Biochemist: The target is a bacterial UPF0033 domain-containing protein, with this sequence: MSEEIKVDKVMDLKGLPCPMPILKVTKGIKEVEIGQVIEVWSTDPGSINDFPSWARTRGHEILKIDPNGTVTKFYIKRLV

The starting design is a 71-residue minibinder: DEIDEAIREFARELERNFDSAAEVKEFLFLVYSIINEYDREGDRERIRYWRRIEEVLEEKLRELRRRRRRD

Computed backbone of the complex, before any changes:
Amino acid sequence: MSEEIKVDKVMDLKGLPCPMPILKVTKGIKEVEIGQVIEVWSTDPGSINDFPSWARTRGHEILKIDPNGTVTKFYIKRLV
Amino acid sequence: DEIDEAIREFARELERNFDSAAEVKEFLFLVYSIINEYDREGDRERIRYWRRIEEVLEEKLRELRRRRRRD
């Protein structure tokens, strides 16, 4: 099936409140090429809703959401 | 208090990073989508907060449009 996700950029956004995580990923996703993946760390509770909305609106794909205590890791593939 | 500081920080980042009306409008579309999700969930506190973010973006858009008219 799928192998481990290859990550091209890690973004540590722990401790940032809404809307800063969204602003940061909007800029950060442009630093990788189309087809590449960013791994984003967030502690903001709204991220569970905000990042999927962001990905749909921007046309990117969330490959995985990996909760781990207070930190959630989002794996987002750039498509456009 | 912490919320007001986060909004002020966001406004500063807009000044540094968004110098195009197109970029601001794209971010506004995202904000509208987020607000719609919270509206379906009934989360009035999140809606109120994102409405304040919307206001900051709308003011920035008006400012950018004023600059272009002077040219």

How does it sit?

Structural biologist: All structures and binding effects here are inferred by computation, not measured. Three binder helices meet the target. Binder F10, F18, F27, W50 and I53 cover a nonpolar patch spanning target C18 to L23, while binder L30 lies against target I22, W54 and T57. Binder E26 and E37 form salt bridges with target R58 and R56, respectively.

Biochemist: Each mutant builds on the running best. What about E to M at position 9, N to Q at 17 and Y to R at 38?

Structural biologist: Predicted binding is essentially unchanged, so the start stays. In helix 1, M9 adds packing against target P17 and M20, and Q17 keeps contact with target K27. In helix 2, R38 trades target N49 and D50 for a hydrogen bond to S53. Gains and losses may cancel.

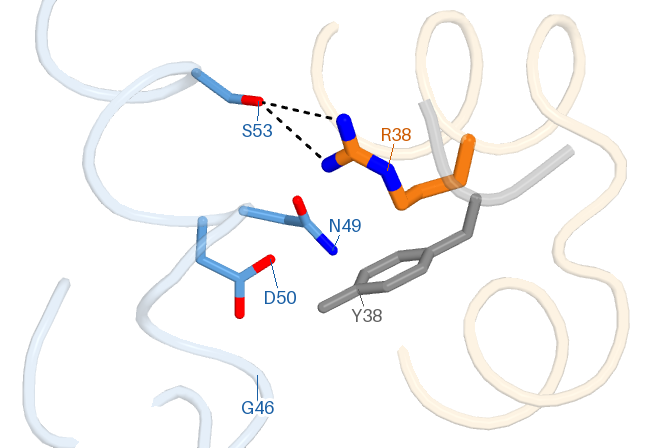
Y to R at position 38, old side chain gray and new orange, with target N49, D50 and S53 in blue. Dashes in these pictures mark polar contacts in a single prediction; the text follows the consensus of the predictions, so the two can differ.

Biochemist: S to T at position 33, E to R at 37 and R to H at 46?

Structural biologist: That ranks worse, with no reliable placement. In helix 2, S33 originally hydrogen-bonds to target T57 and E37 pairs with target R56. Disturbing these could matter, but the edits are inseparable here.

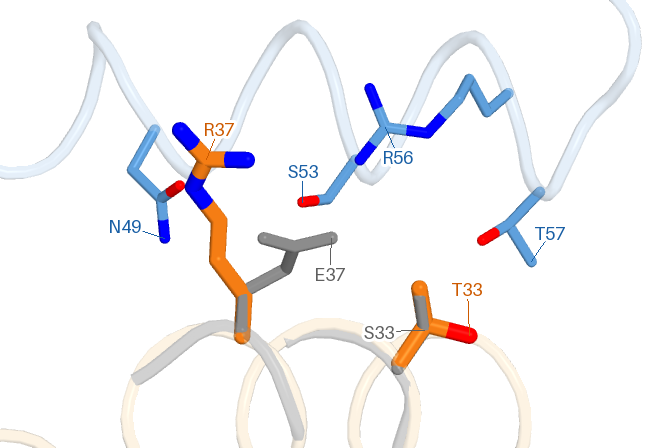
E to R at 37 and S to T at 33, overlaid on the earlier pose, near target R56 and T57.

Biochemist: F to M at position 10, E to K at 26 and R to S at 46?

Structural biologist: Predicted affinity decreases sharply, and the pose is uncertain. Helix 1 loses the ring covering target P19, M20 and L23, and lysine may repel target R58 where glutamate attracts it.

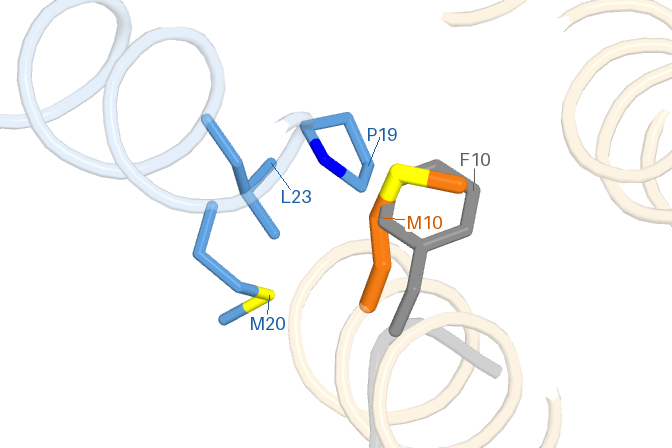
F to M at 10, with target P19, M20 and L23.

Biochemist: E to R at both positions 13 and 37?

Structural biologist: It ranks about the same and isn't kept. R13 largely leaves target M20 and L23. R37 faces the like charge of target R56 but hydrogen-bonds to T57, while binder R46 gains a salt bridge to target D50, perhaps compensating.

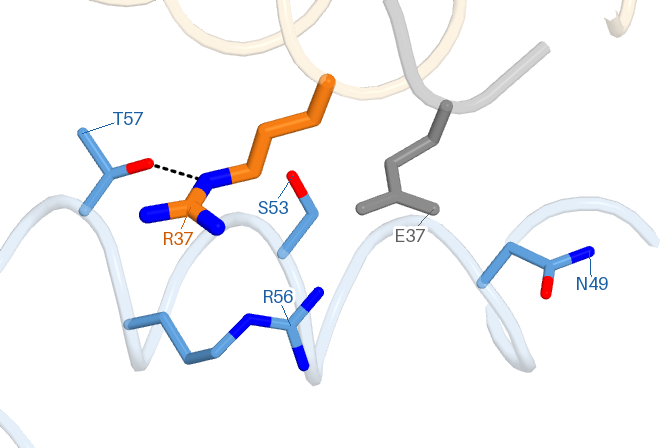
E to R at 37, with target R56 and T57.

Biochemist: E to K at position 13, E to N at 26 and I to N at 34?

Structural biologist: The calculation strongly disfavors it and settles on no clear pose. Neutral N26 cannot keep the salt bridge to target R58, and N34 removes nonpolar bulk near target D50 and S53. Either might contribute.

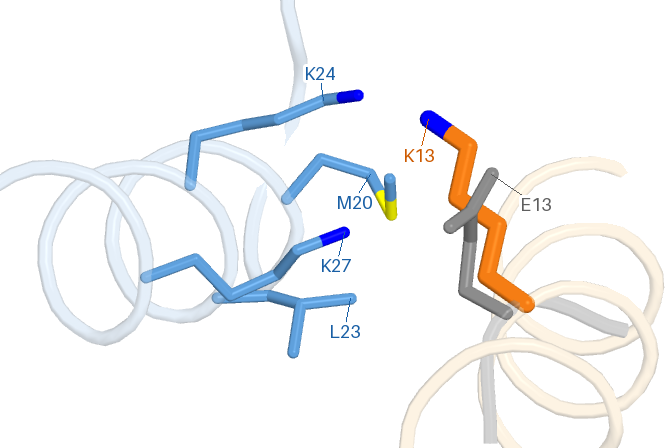
E to K at 13, overlaid on the earlier pose, near target M20, L23 and K24.

Biochemist: N to A at position 17, Y to R at 38 and I to Y at 53?

Structural biologist: Predicted affinity holds about level, so the start remains. A17 meets target L23 instead of K27, R38 turns a hydrogen bond with target D50 into a salt bridge, and Y53 in helix 3 reaches target C18 as well as P19. New contacts need not bring a net gain.

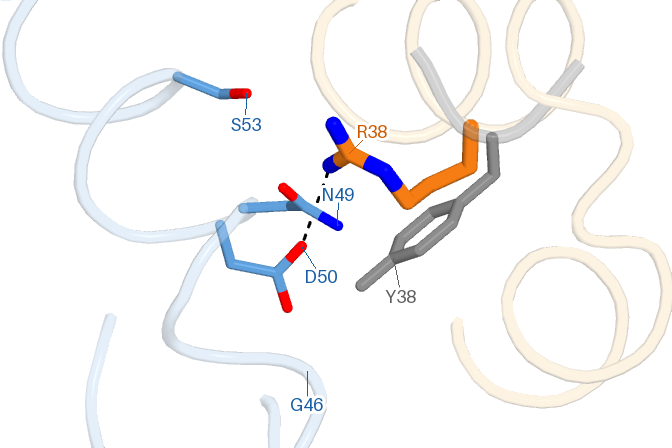
Y to R at 38, with target N49 and D50.

Biochemist: E to D at position 9, Y to V at 38 and W to K at 50?

Structural biologist: This mutant ranks far worse and cannot be placed reliably. Lysine probably suits target C18 and P19 poorly compared with tryptophan's broad ring, and valine cannot make tyrosine's hydrogen bond to target D50.

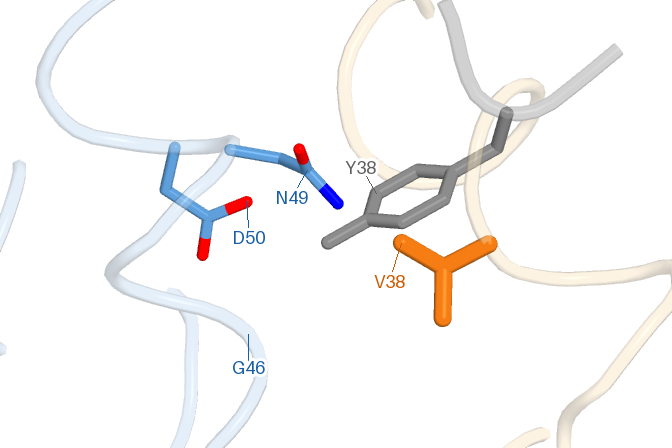
Y to V at 38, with target G46, N49 and D50.

Biochemist: E to Q at position 9, N to D at 17 and R to A at 46?

Structural biologist: Predicted binding is reduced, although D17 gains a salt bridge to target K27. Q9 stays peripheral, and A46 in helix 3 loses arginine's faint contacts around target D44 to G46. The contacts don't clearly explain the drop.

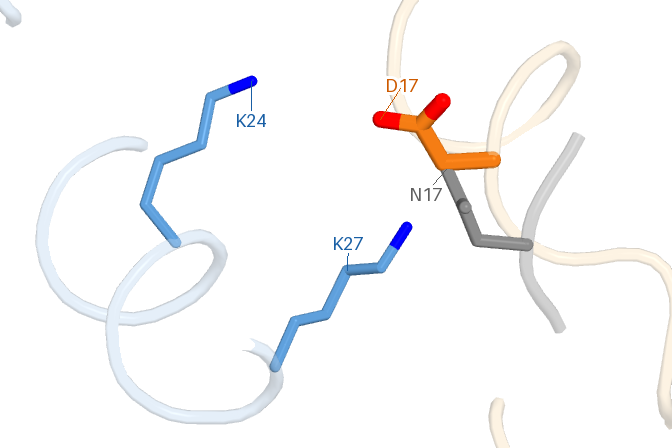
N to D at 17, with target K24 and K27.

Biochemist: F to Y at position 18, E to Y at 37 and R to Q at 46?

Structural biologist: Predicted affinity decreases greatly, leaving no trustworthy pose. The binder's loop gains a hydroxyl where F18 meets nonpolar target L23, which may be costly to bury, and Y37 lacks the charge to pair with target R56.

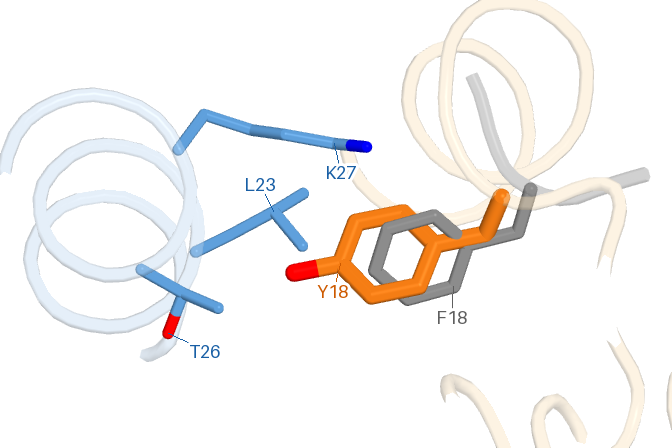
F to Y at 18, with target L23, T26 and K27.

Biochemist: F to Q at position 27, R to L at 46 and W to Y at 50?

Structural biologist: It ranks far worse, again without a dependable pose. Polar glutamine plausibly covers target I22 and L23 less well than F27 in helix 2 does. The smaller ring at binder position 50 can't be judged separately.

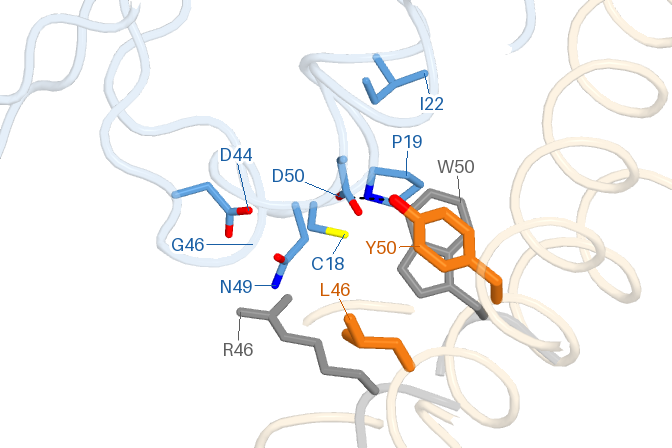
W to Y at 50 and R to L at 46, with target C18, P19 and D50.

Biochemist: A to S at position 6, L to V at 30 and W to Y at 50?

Structural biologist: Predicted affinity increases greatly, making this the running best. Y50 gives up target C18, keeps P19 and hydrogen-bonds to D50, which binder Y38 stops doing. The shorter V30 trades target I22 for R58 while keeping W54 and T57, and S6 only grazes target P17. Smaller side chains may let the helices seat better, though no single edit can take the credit.

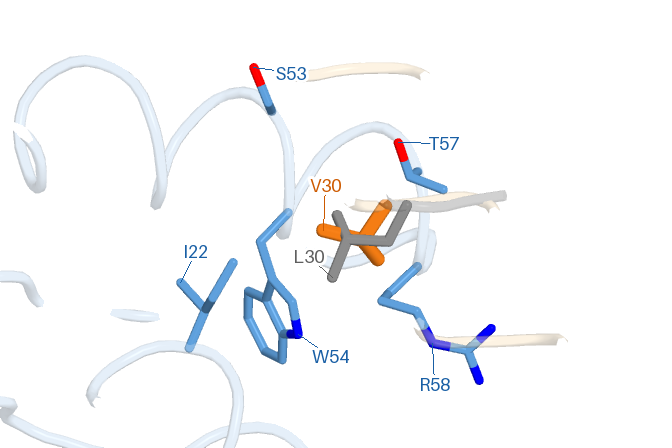
L to V at 30, with target I22, W54, T57 and R58.

Biochemist: From there, E to Y at position 9, E to R at 26 and Y to A at 50?

Structural biologist: Predicted binding is much reduced, and the placement is unresolved. Alanine removes both the ring against target P19 and the hydroxyl bonding to D50, while R26 probably repels target R58.

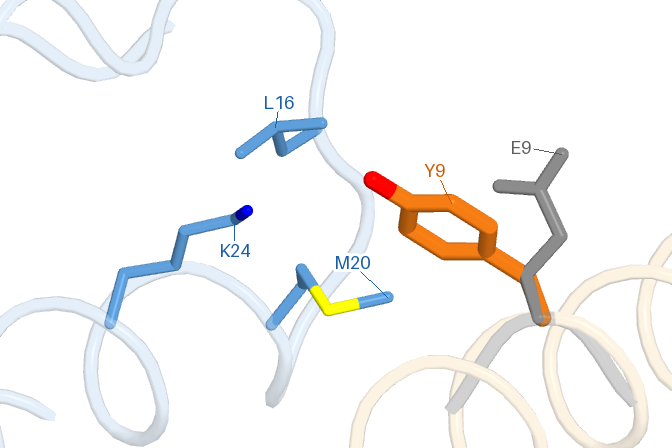
E to Y at 9, overlaid on the earlier pose, near target L16, M20 and K24.

Biochemist: F to K at position 10 and F to V at 18?

Structural biologist: That is heavily disfavored by the calculation. K10 touches target P17 instead of P19 and L23, and V18 loses the loop's hold on target L23, T26 and K27. Binder F27 also leaves target I22. The patch appears to need large nonpolar partners.

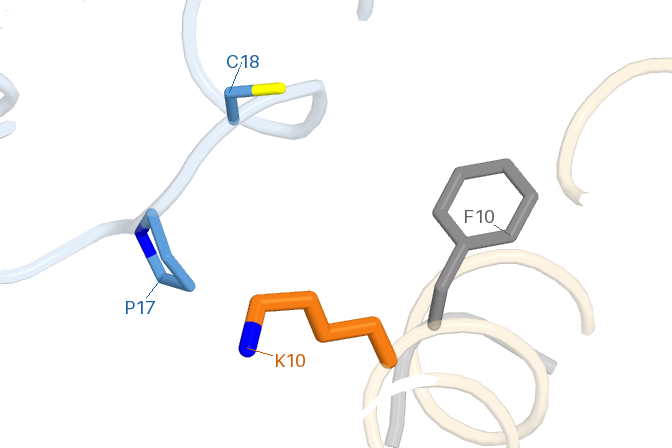
F to K at 10, with the old binder overlaid on the new pose, near target P17 and C18.

Biochemist: E to D at position 26 and F to E at 29?

Structural biologist: It ranks better, and both helix 2 edits carry forward. D26 preserves the salt bridge to target R58, and E29, like phenylalanine, only brushes target T57. These similar contacts don't explain the gain, though extra negative charge may suit the target's nearby arginines.

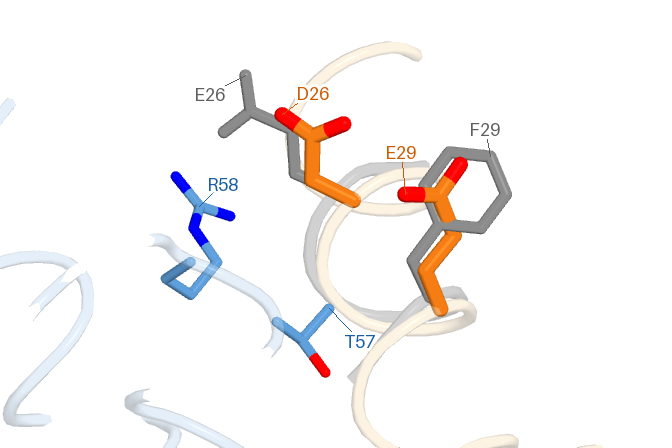
E to D at 26 and F to E at 29, with target T57 and R58.

Biochemist: E to M at position 9, Y to R at 38 and E to M at 41?

Structural biologist: Predicted affinity decreases. M9 still rests on target M20, M41 reaches target N49, and binder R38 and R46 both gain salt bridges to target D50. Binder S33 loses a hydrogen bond to target R56, but the cause of the drop is unclear.

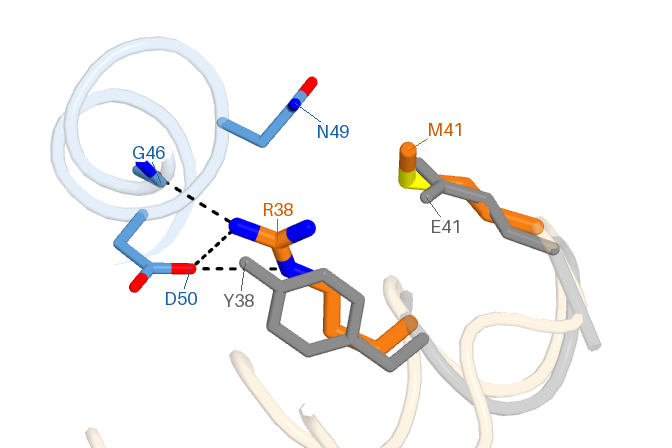
Y to R at 38 and E to M at 41, with target G46, N49 and D50.

Biochemist: N to Q at position 17, R to P at 44 and K to Q at 60?

Structural biologist: Predicted binding is improved, giving a new running best. Q17 trades a backbone hydrogen bond with target K27 for glancing contacts, and binder E13 gains packing against target K24. Positions 44 and 60 in helix 3 make no consistent contact before or after. Shedding two positive charges might help, but the contacts offer little explanation.

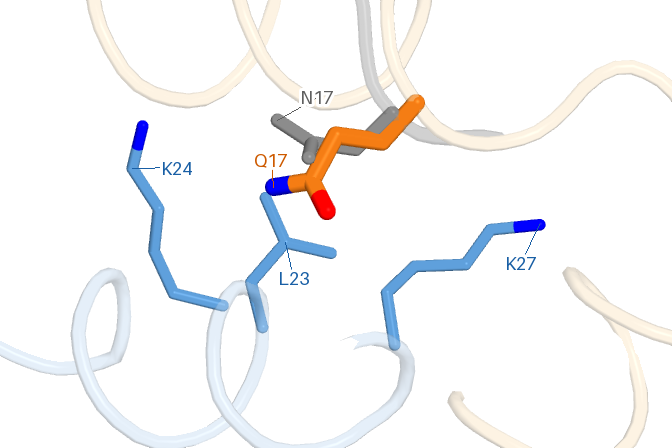
N to Q at 17, with target L23, K24 and K27.

Biochemist: Which design is best overall?

Structural biologist: That mutant, with this sequence: DEIDESIREFARELERQFDSAAEVKDFLEVVYSIINEYDREGDPERIRYYRRIEEVLEEQLRELRRRRRRD

It carries S6, Q17, D26, E29, V30, P44, Y50 and Q60, ranks far better than the start, and has a confidently predicted interface.

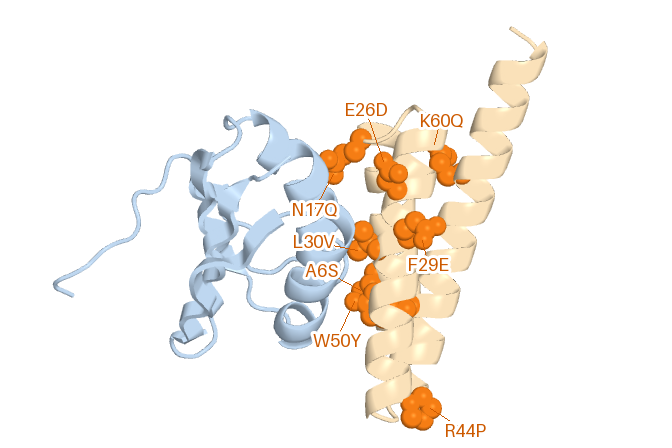
The final complex, target pale blue and binder pale orange, with side chains that differ from the start as orange spheres.

Biochemist: So what does this target want from a binder?

Structural biologist: The predictions favor nonpolar rings at binder positions 10, 18 and 27, over target P19, I22 and L23. They also favor an acid at binder 26 beside target R58, and compact V30 against target W54 together with Y50, whose ring and hydroxyl span target P19 and D50.

They disfavor mutants that replace those phenylalanines, remove the acid at 26 or strip the ring from 50. Every mutant replacing binder R46 also ranks worse, and none with arginine at binder 37 or 38 ranks better. Since the edits always come in groups, each preference remains an inference.